# Nanobody mutations against a Coniochaeta SMP domain-containing protein

The target was an SMP domain-containing protein from Coniochaeta, possibly just one domain of it, and the site spanned helices and neighbouring loops. Every structure and binding effect here was computed rather than measured.

Target sequence: MASTKEALHNKAIAGEEISQQVVDELRQEETPEGAQQPPRGSTAAMAQSLHDKQQNLQHVVEEVTSKPESEFTQEDASKVMSAESRAMDGIRPPKGSTSAHVQSVATHNAQAQQQQEDGTAVAA

Starting nanobody: EVQLVESGGGLVQPGRSLTLSCAASGFFFVISPMGWYRQAPGKQRELVAAIRLSSPDYADSVKGRFTISRDNAKNSIYLQMNSLRPEDTALYYCAAEGYLTNDDYWGQGTQVTVSS

Modelled complex:
């Protein structure tokens, strides 16, 4: 089982799942006898944080993609990029990523919507 | 771990339709580009269709006949194959791209046979 911070980082940037089971195993290994949780900054704490961020990324993307691409907003793009970067241990999502696609679409939609609205509601 | 399980293959007559399904499990599904590849006996594996979020792309040989789609609620992608031809006969693989690597993940394949 990968238990180093470098191994966790590599899993995160590769989009590999950091499962709750991995987190729990690290917690058992690193929690001092008599304590209820591992020290702050431990490998287990990092794994829990990344696991939670991966769960959040999945929820954010599911929310955004429940609607047509013509409805993607700049707010959606920002949310996806932030969630994806956090799940990747802070690195910028690469070219061709989900975040990059959502951003491209949202930018186009915002330009079209701004032109149509010109101070009024979006016309059909 | 990532698992991709194809289903829906079979023997069909030319001109008929068939729908392939691929059930994915793990983290990759919602952020991973996914697709269908096929390999006929003695030939190289070739891309059939790919999808990123809801944006499909198709091989020229299947444009207008095949449709790829994605259902995030079921962690699945589909390939609707219409107007099937004998040359569509192949083992069809579901695939997902490794996010920051050149590595890909593959299912075991589902056989599609188009013959009279």
């Amino acid at each position: 089982m990968a238990s180093t911070k470098e191994a966790l980082h590599n899993k995160a940037i590769a989009g590999e799942e950091i499962s709750q089971q991995v987190v729990d195993e690290l917690r058992q290994e690193e929690t001092p006898e008599g304590a209820q949780q591992p020290p702050r900054g431990s490998t287990a704490a990092m794994a829990q944080s990344l696991h939670d961020k991966q769960q959040n990324l999945q929820h954010v993307v599911e929310e955004v993609t429940s609607k047509p691409e013509s409805e993607f907003t700049q707010e959606d793009a920002s949310k996806v990029m932030s969630a994806e970067s956090r799940a990747m241990d802070g690195i910028r999502p690469p070219k061709g990523s989900t975040s990059a696609h959502v951003q491209s679409v949202a930018t186009h939609n915002a330009q079209a919507q701004q032109q149509q609205e010109d101070g009024t509601a979006v016309a059909a | 771990e990532v698992q991709l399980v194809e289903s829906g293959g079979g023997l069909v007559q030319p001109g008929r339709s068939l729908t392939l399904s691929c059930a994915a499990s793990g983290f990759f599904f919602v952020i991973s580009p996914m697709g269908w590849y096929r390999q006929a006996p003695g030939k190289q594996r070739e891309l059939v269709a790919a999808i990123r979020l809801s944006s499909p792309d198709y091989a020229d040989s299947v444009k207008g006949r095949f449709t790829i789609s994605r259902d995030n609620a079921k962690n699945s992608i589909y390939l609707q194959m219409n107007s099937l031809r004998p040359e569509d006969t192949a083992l069809y693989y579901c695939a997902a791209e490794g996010y920051l690597t050149n590595d890909d993940y593959w299912g075991q394949g589902t056989q599609v046979t188009v013959s009279s």

Numbering runs sequentially along each chain, not by an antibody scheme. Initially, the binder's CDR1 loop lay against target Gly15, Leu57, Gln58, Val61 and Thr98. CDR2 met target Thr65, Glu69 and His101, while CDR3 reached target Ile13 to Gly15, Glu84, Met88 and Pro94.

## CDR2 and the CDR3 tip

Serine 54 to methionine, tyrosine 99 to valine and leucine 100 to isoleucine together left predicted affinity about flat. Met54 added contact with target Thr65, Val99 gave up the tyrosine's hydrogen bond to target Glu84, and Ile100 lost target Pro94. Gains may have offset losses, and the start remained the current lead.

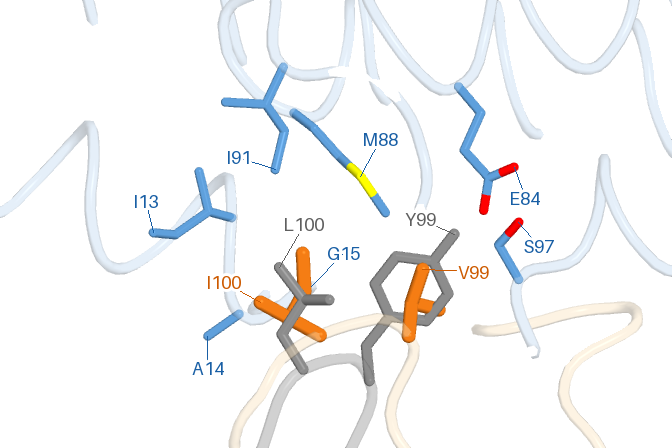
Tyrosine 99 to valine and leucine 100 to isoleucine near target Glu84 and Met88, with old side chains gray, new ones orange and target residues blue. Throughout, dashed lines are the polar contacts of just the one model drawn; the description keeps to bonds found in a majority of the models.

Serine 54 to lysine brought no real change in modelled engagement. Serine had rested against target Glu69, whereas lysine also reached target Thr65 and hydrogen-bonded with both. Binder Val30, however, lost target Val61.

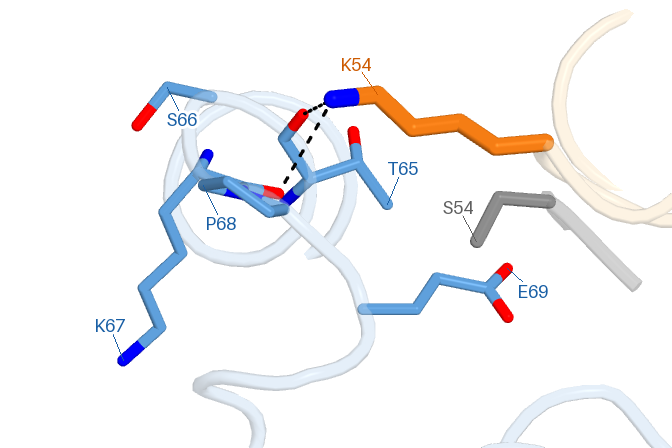
Serine 54 to lysine beside target Thr65 through Glu69.

With serine 54 to tyrosine and leucine 100 to methionine, the nanobody was predicted to bind much as before. Tyr54 traded target Glu69 for Thr65, and the similarly hydrophobic Met100 kept leucine's target partners, Ile13, Met88 and Pro94.

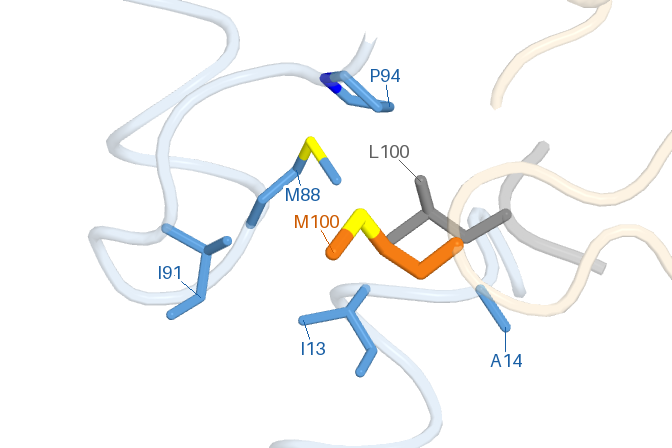
Leucine 100 to methionine near target Ile13, Met88 and Pro94.

Leucine 100 to methionine alone was also expected to leave binding about as it was. Methionine held target Met88 and Pro94 but lost Ile13, suggesting that contact was dispensable here.

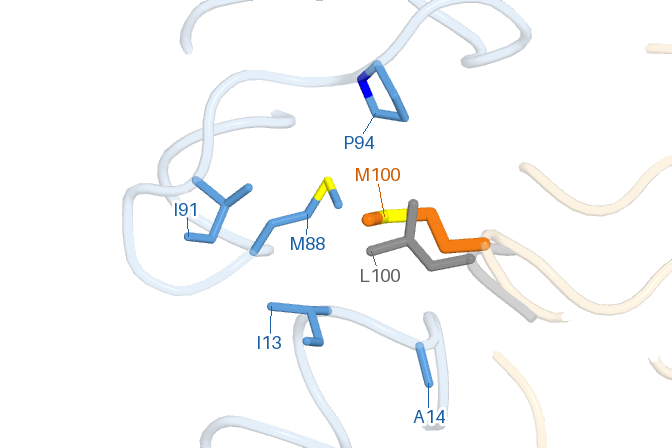
Leucine 100 to methionine with target Ile13, Met88, Ile91 and Pro94.

## CDR1 and its neighbouring loops

Phenylalanine 28 to asparagine with valine 30 to tryptophan appeared to have little effect on computed binding. Asn28 added hydrogen bonds to the backbone of target Gly15, which phenylalanine had only leaned on. Trp30 exchanged target Val61 for Leu57 and hydrogen-bonded to Gln58. Such bonds may only have repaid the cost of displacing water.

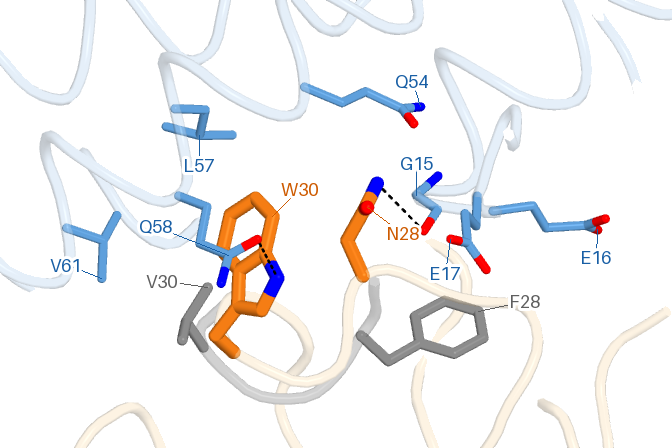
Phenylalanine 28 to asparagine and valine 30 to tryptophan near target Gly15, Leu57 and Gln58.

The model estimated that arginine 52 to leucine with leucine 100 to alanine hardly changed binding. Leu52 stayed against target His101 without arginine's bond to the target Gly96 backbone, and little Ala100 retained only target Ile13. Neither original side chain seemed essential in this setting.

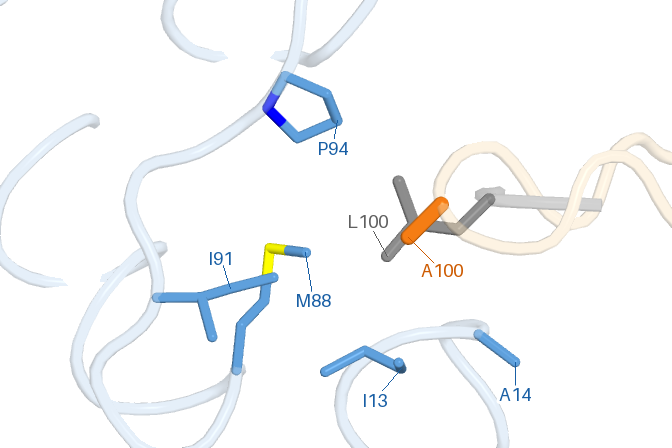
Leucine 100 to alanine near target Ile13, Met88 and Pro94.

Phenylalanine 28 to asparagine with leucine 53 to aspartate sent predicted affinity down, and no reliable pose emerged. Leu53 had nestled against target Thr65, Thr98 and His101. Since Asn28 had been tolerated earlier, burying a charge at 53 was the likelier cause, though it was not tested alone.

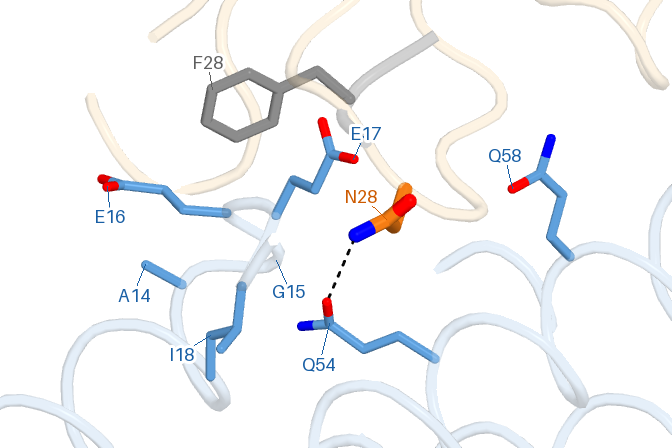
Phenylalanine 28 to asparagine near target Gly15, Glu17 and Gln54.

The computed outcome of phenylalanine 27 to threonine with isoleucine 31 to valine was essentially no change. Position 27 only grazed the target either way. Val31 merely brushed target Val61, giving up Leu57 and Thr98, so the contacts did not explain the tolerance.

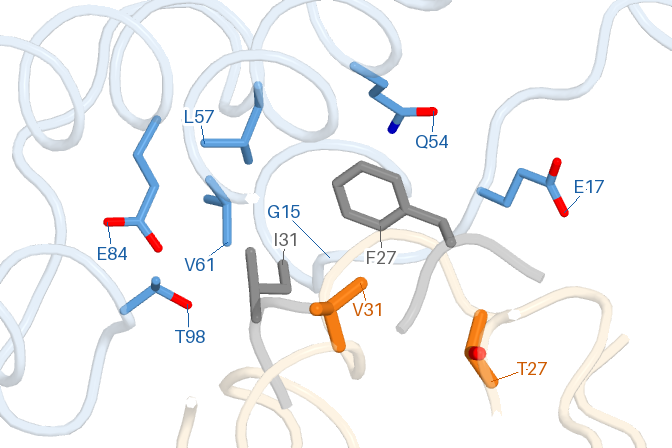
Isoleucine 31 to valine and phenylalanine 27 to threonine near target Glu17, Leu57, Val61 and Thr98.

## Around target Thr98 and His101

Arginine 52 to phenylalanine made the nanobody bind far better in the prediction. This CDR2 position kept target His101 and lost its bond to Gly96, and an aromatic ring plausibly suited the histidine better than a flexible cation or the earlier leucine. CDR1 shifted too: Phe28 gained target Glu16 and Glu17, Val30 gained a backbone hydrogen bond to target Gln58, and Ile31 lost its bond to target Thr98. This variant became the current lead.

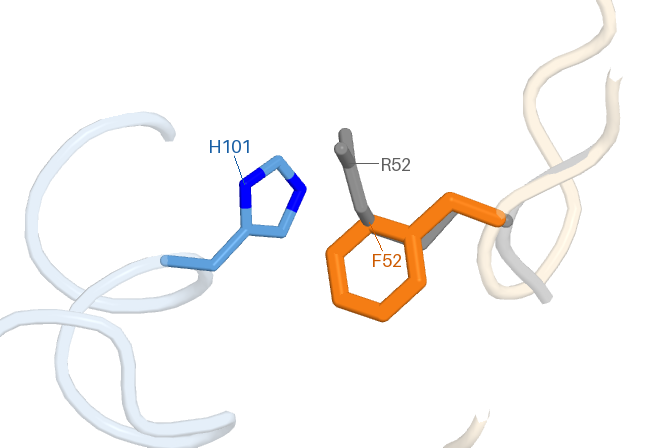
Arginine 52 to phenylalanine beside target His101, with the old binder laid onto the new pose.

On that lead, isoleucine 31 to valine was expected to weaken binding sharply. The shorter side chain touched target Thr98 instead of Val61, while Phe28 lost target Glu16 and Val30 lost its bond to target Gln58. Given valine's earlier tolerance, CDR1 had perhaps become more dependent on isoleucine's reach.

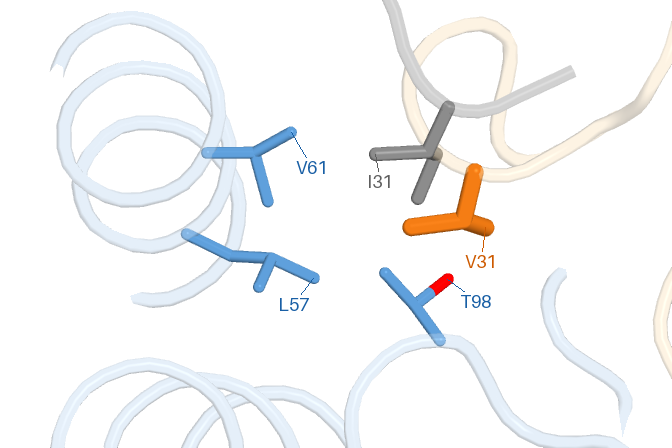
Isoleucine 31 to valine among target Leu57, Val61 and Thr98.

Leucine 53 to glutamine with tyrosine 99 to asparagine appeared to impair modelled binding severely, leaving no trustworthy pose. Leu53 had covered target Thr65, Thr98 and His101, and Tyr99 had touched target Gly15 and bonded to Glu84. Either polar replacement could have been responsible.

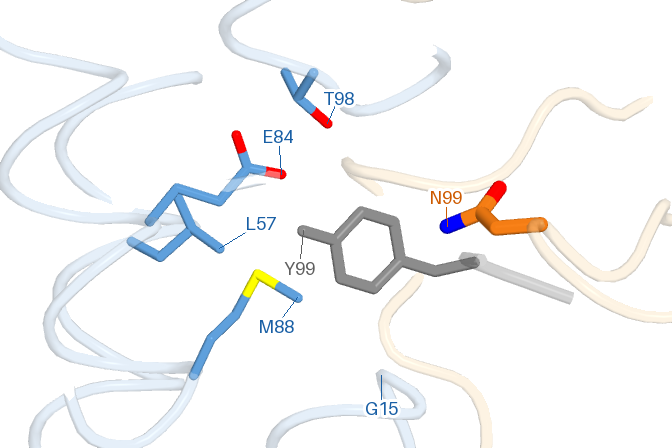
Tyrosine 99 to asparagine near target Gly15 and Glu84, with the variant laid onto the earlier design's pose.

## Along the target's Gly15 loop

The model estimated that leucine 100 to glutamine greatly diminished binding. In the current lead, leucine lay against target Gly15, Pro94 and Ser97, but the variant could not be placed with confidence. Lost packing may have mattered in this background, although alanine had been tolerated in another.

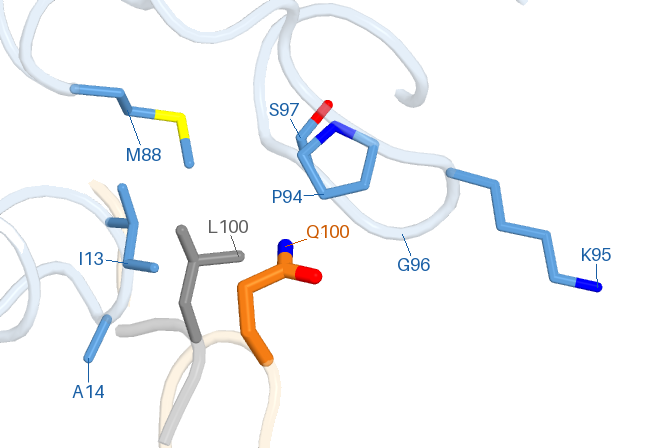
Leucine 100 to glutamine near target Ile13, Pro94 and Ser97.

Phenylalanine 28 to serine sent predicted affinity far down, again without a dependable pose. The ring had spanned target Glu16, Glu17, Gln54 and Gln58, and serine was probably too small to bridge loop and helix.

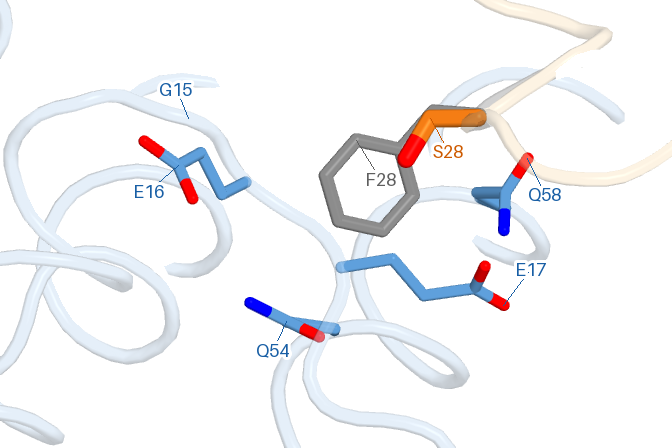
Phenylalanine 28 to serine near target Glu16, Glu17, Gln54 and Gln58, with the variant laid onto the earlier design's pose.

The outcome of phenylalanine 28 to isoleucine with serine 54 to lysine was an improvement in predicted engagement. Ile28 settled against target Gly15, Gln54 and Leu57, and binder Ile28 and Gly26 paired backbones with target Gly15 and Glu17, respectively. Lys54 bonded to the backbones of target Thr65 and Lys67, which serine had scarcely reached. Neither mutation was isolated on this lead, and both were carried forward.

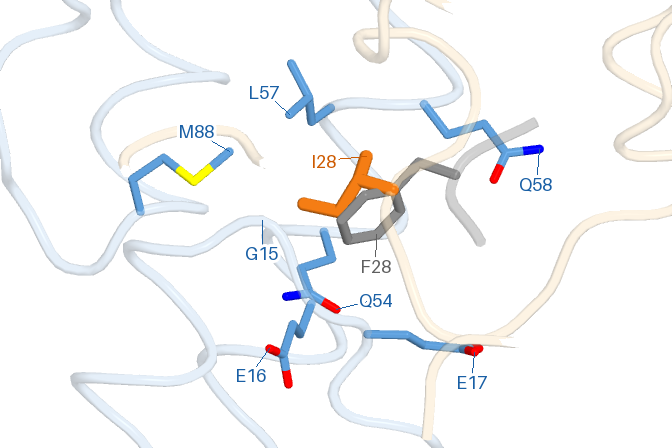
Phenylalanine 28 to isoleucine near target Gly15, Gln54 and Leu57.

## CDR3 and the surrounding contacts

Isoleucine 31 to leucine with tyrosine 99 to phenylalanine made the nanobody bind far worse in the model, and its pose was uncertain. Leucine altered the branching that had fitted target Leu57 and Thr98, while phenylalanine lacked the hydroxyl for bonding to target Glu84. Either conservative change might have done the damage.

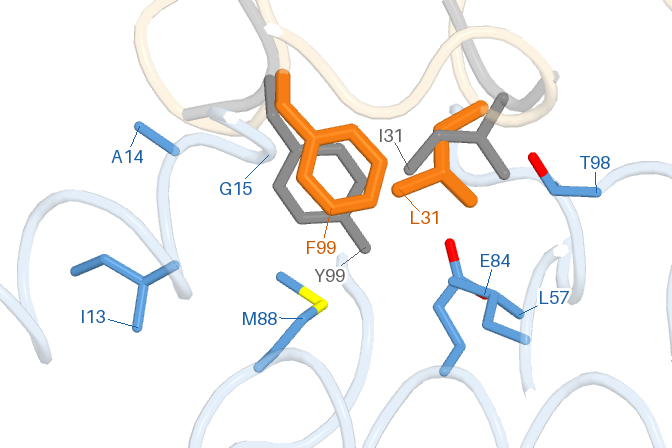
Tyrosine 99 to phenylalanine and isoleucine 31 to leucine near target Leu57, Glu84 and Thr98.

Tyrosine 99 to valine alone was expected to weaken binding greatly. Tyrosine had contacted target Ala14, Gly15, Met88 and Pro94 and hydrogen-bonded to Glu84, whereas valine kept only Met88. Valine had been tolerated in the first variant, so tyrosine's importance apparently depended on the other residues present.

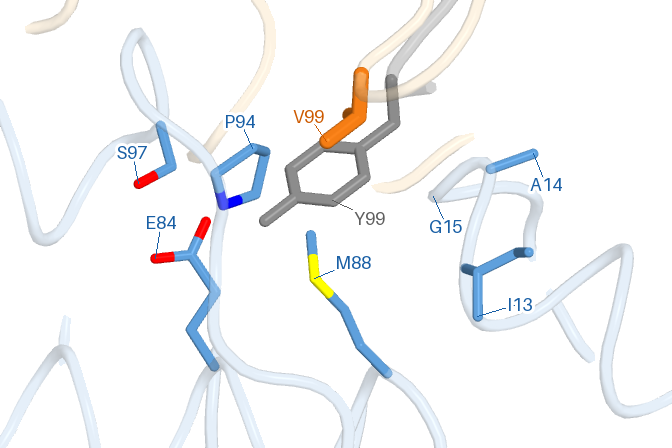
Tyrosine 99 to valine near target Ala14, Glu84, Met88 and Pro94.

Phenylalanine 27 to threonine, leucine 53 to tyrosine and leucine 100 to aspartate together appeared to impair computed binding badly. Thr27 stayed peripheral, and Tyr53 kept target Thr98 and His101. Asp100 kept target Ile91, lost Pro94 and swapped packing against Ile13 for a backbone bond. Elsewhere, Ile31 lost target Thr98 and Lys54 lost its bond to target Thr65, so the bulkier Tyr53 may have displaced its neighbours.

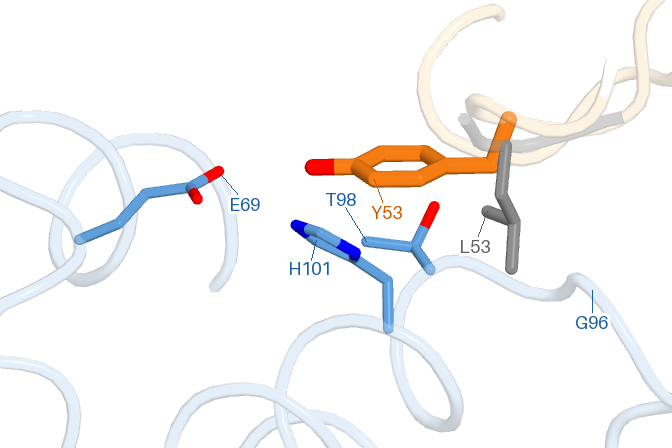
Leucine 53 to tyrosine near target Thr98 and His101, with the old binder laid onto the new pose.

The model estimated that glycine 98 to arginine, leucine 100 to aspartate and aspartate 104 to leucine together boosted binding. Arg98 reached target Ala14, where glycine had made no stable contact. Asp100 lay against target Ile13 and Ala14, leaving Ile91 and Pro94, and position 104 had no lasting target contact either way. Binder Val2 gained target Glu16, and Tyr99 gained target Ser97. The redistributed charges may have reshaped CDR3, but no single mutation could be credited. All three were kept.

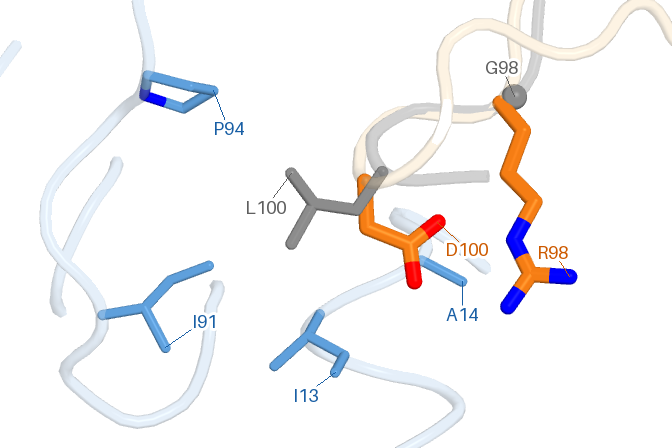
Leucine 100 to aspartate and glycine 98 to arginine near target Ile13 and Ala14.

## The whole interface

That variant was the best overall, with a confidently modelled interface and far better predicted binding than the start. It carried Ile28, Phe52, Lys54, Arg98, Asp100 and Leu104.

Final nanobody: EVQLVESGGGLVQPGRSLTLSCAASGFIFVISPMGWYRQAPGKQRELVAAIFLKSPDYADSVKGRFTISRDNAKNSIYLQMNSLRPEDTALYYCAAERYDTNDLYWGQGTQVTVSS

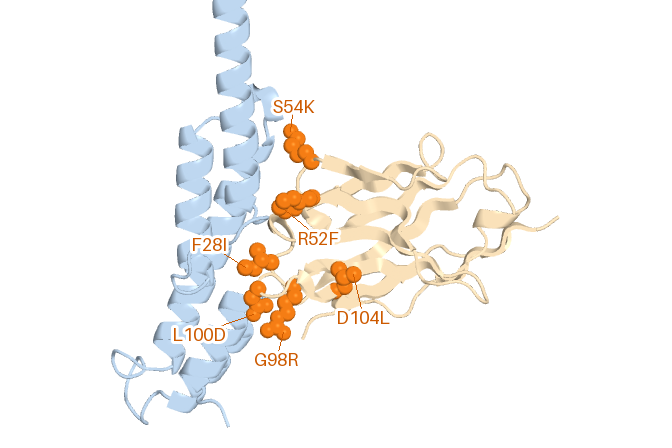
The final complex, with the target pale blue, the binder pale orange and side chains differing from the start as orange spheres.

The predictions favored an interface carried by binder Phe52 against target His101, Ile31 against target Leu57 and Thr98, and Tyr99 hydrogen-bonded to target Glu84, each supported by a single-mutation comparison. They also favored a sizeable hydrophobic residue at binder position 28, with CDR1 pairing along the target's Gly15 loop. Evidence for leucine at 53, lysine at 54 and the Arg98, Asp100 and Leu104 set came only from combinations.

Once Phe52 was present, the predictions argued against serine at 28, valine at 31 or 99, and glutamine at 100, although position 100 followed no simple polarity rule. Every variant replacing Leu53 also fared worse. Above all, they cautioned against assuming that a mutation tolerated in one design would stay harmless in a better one.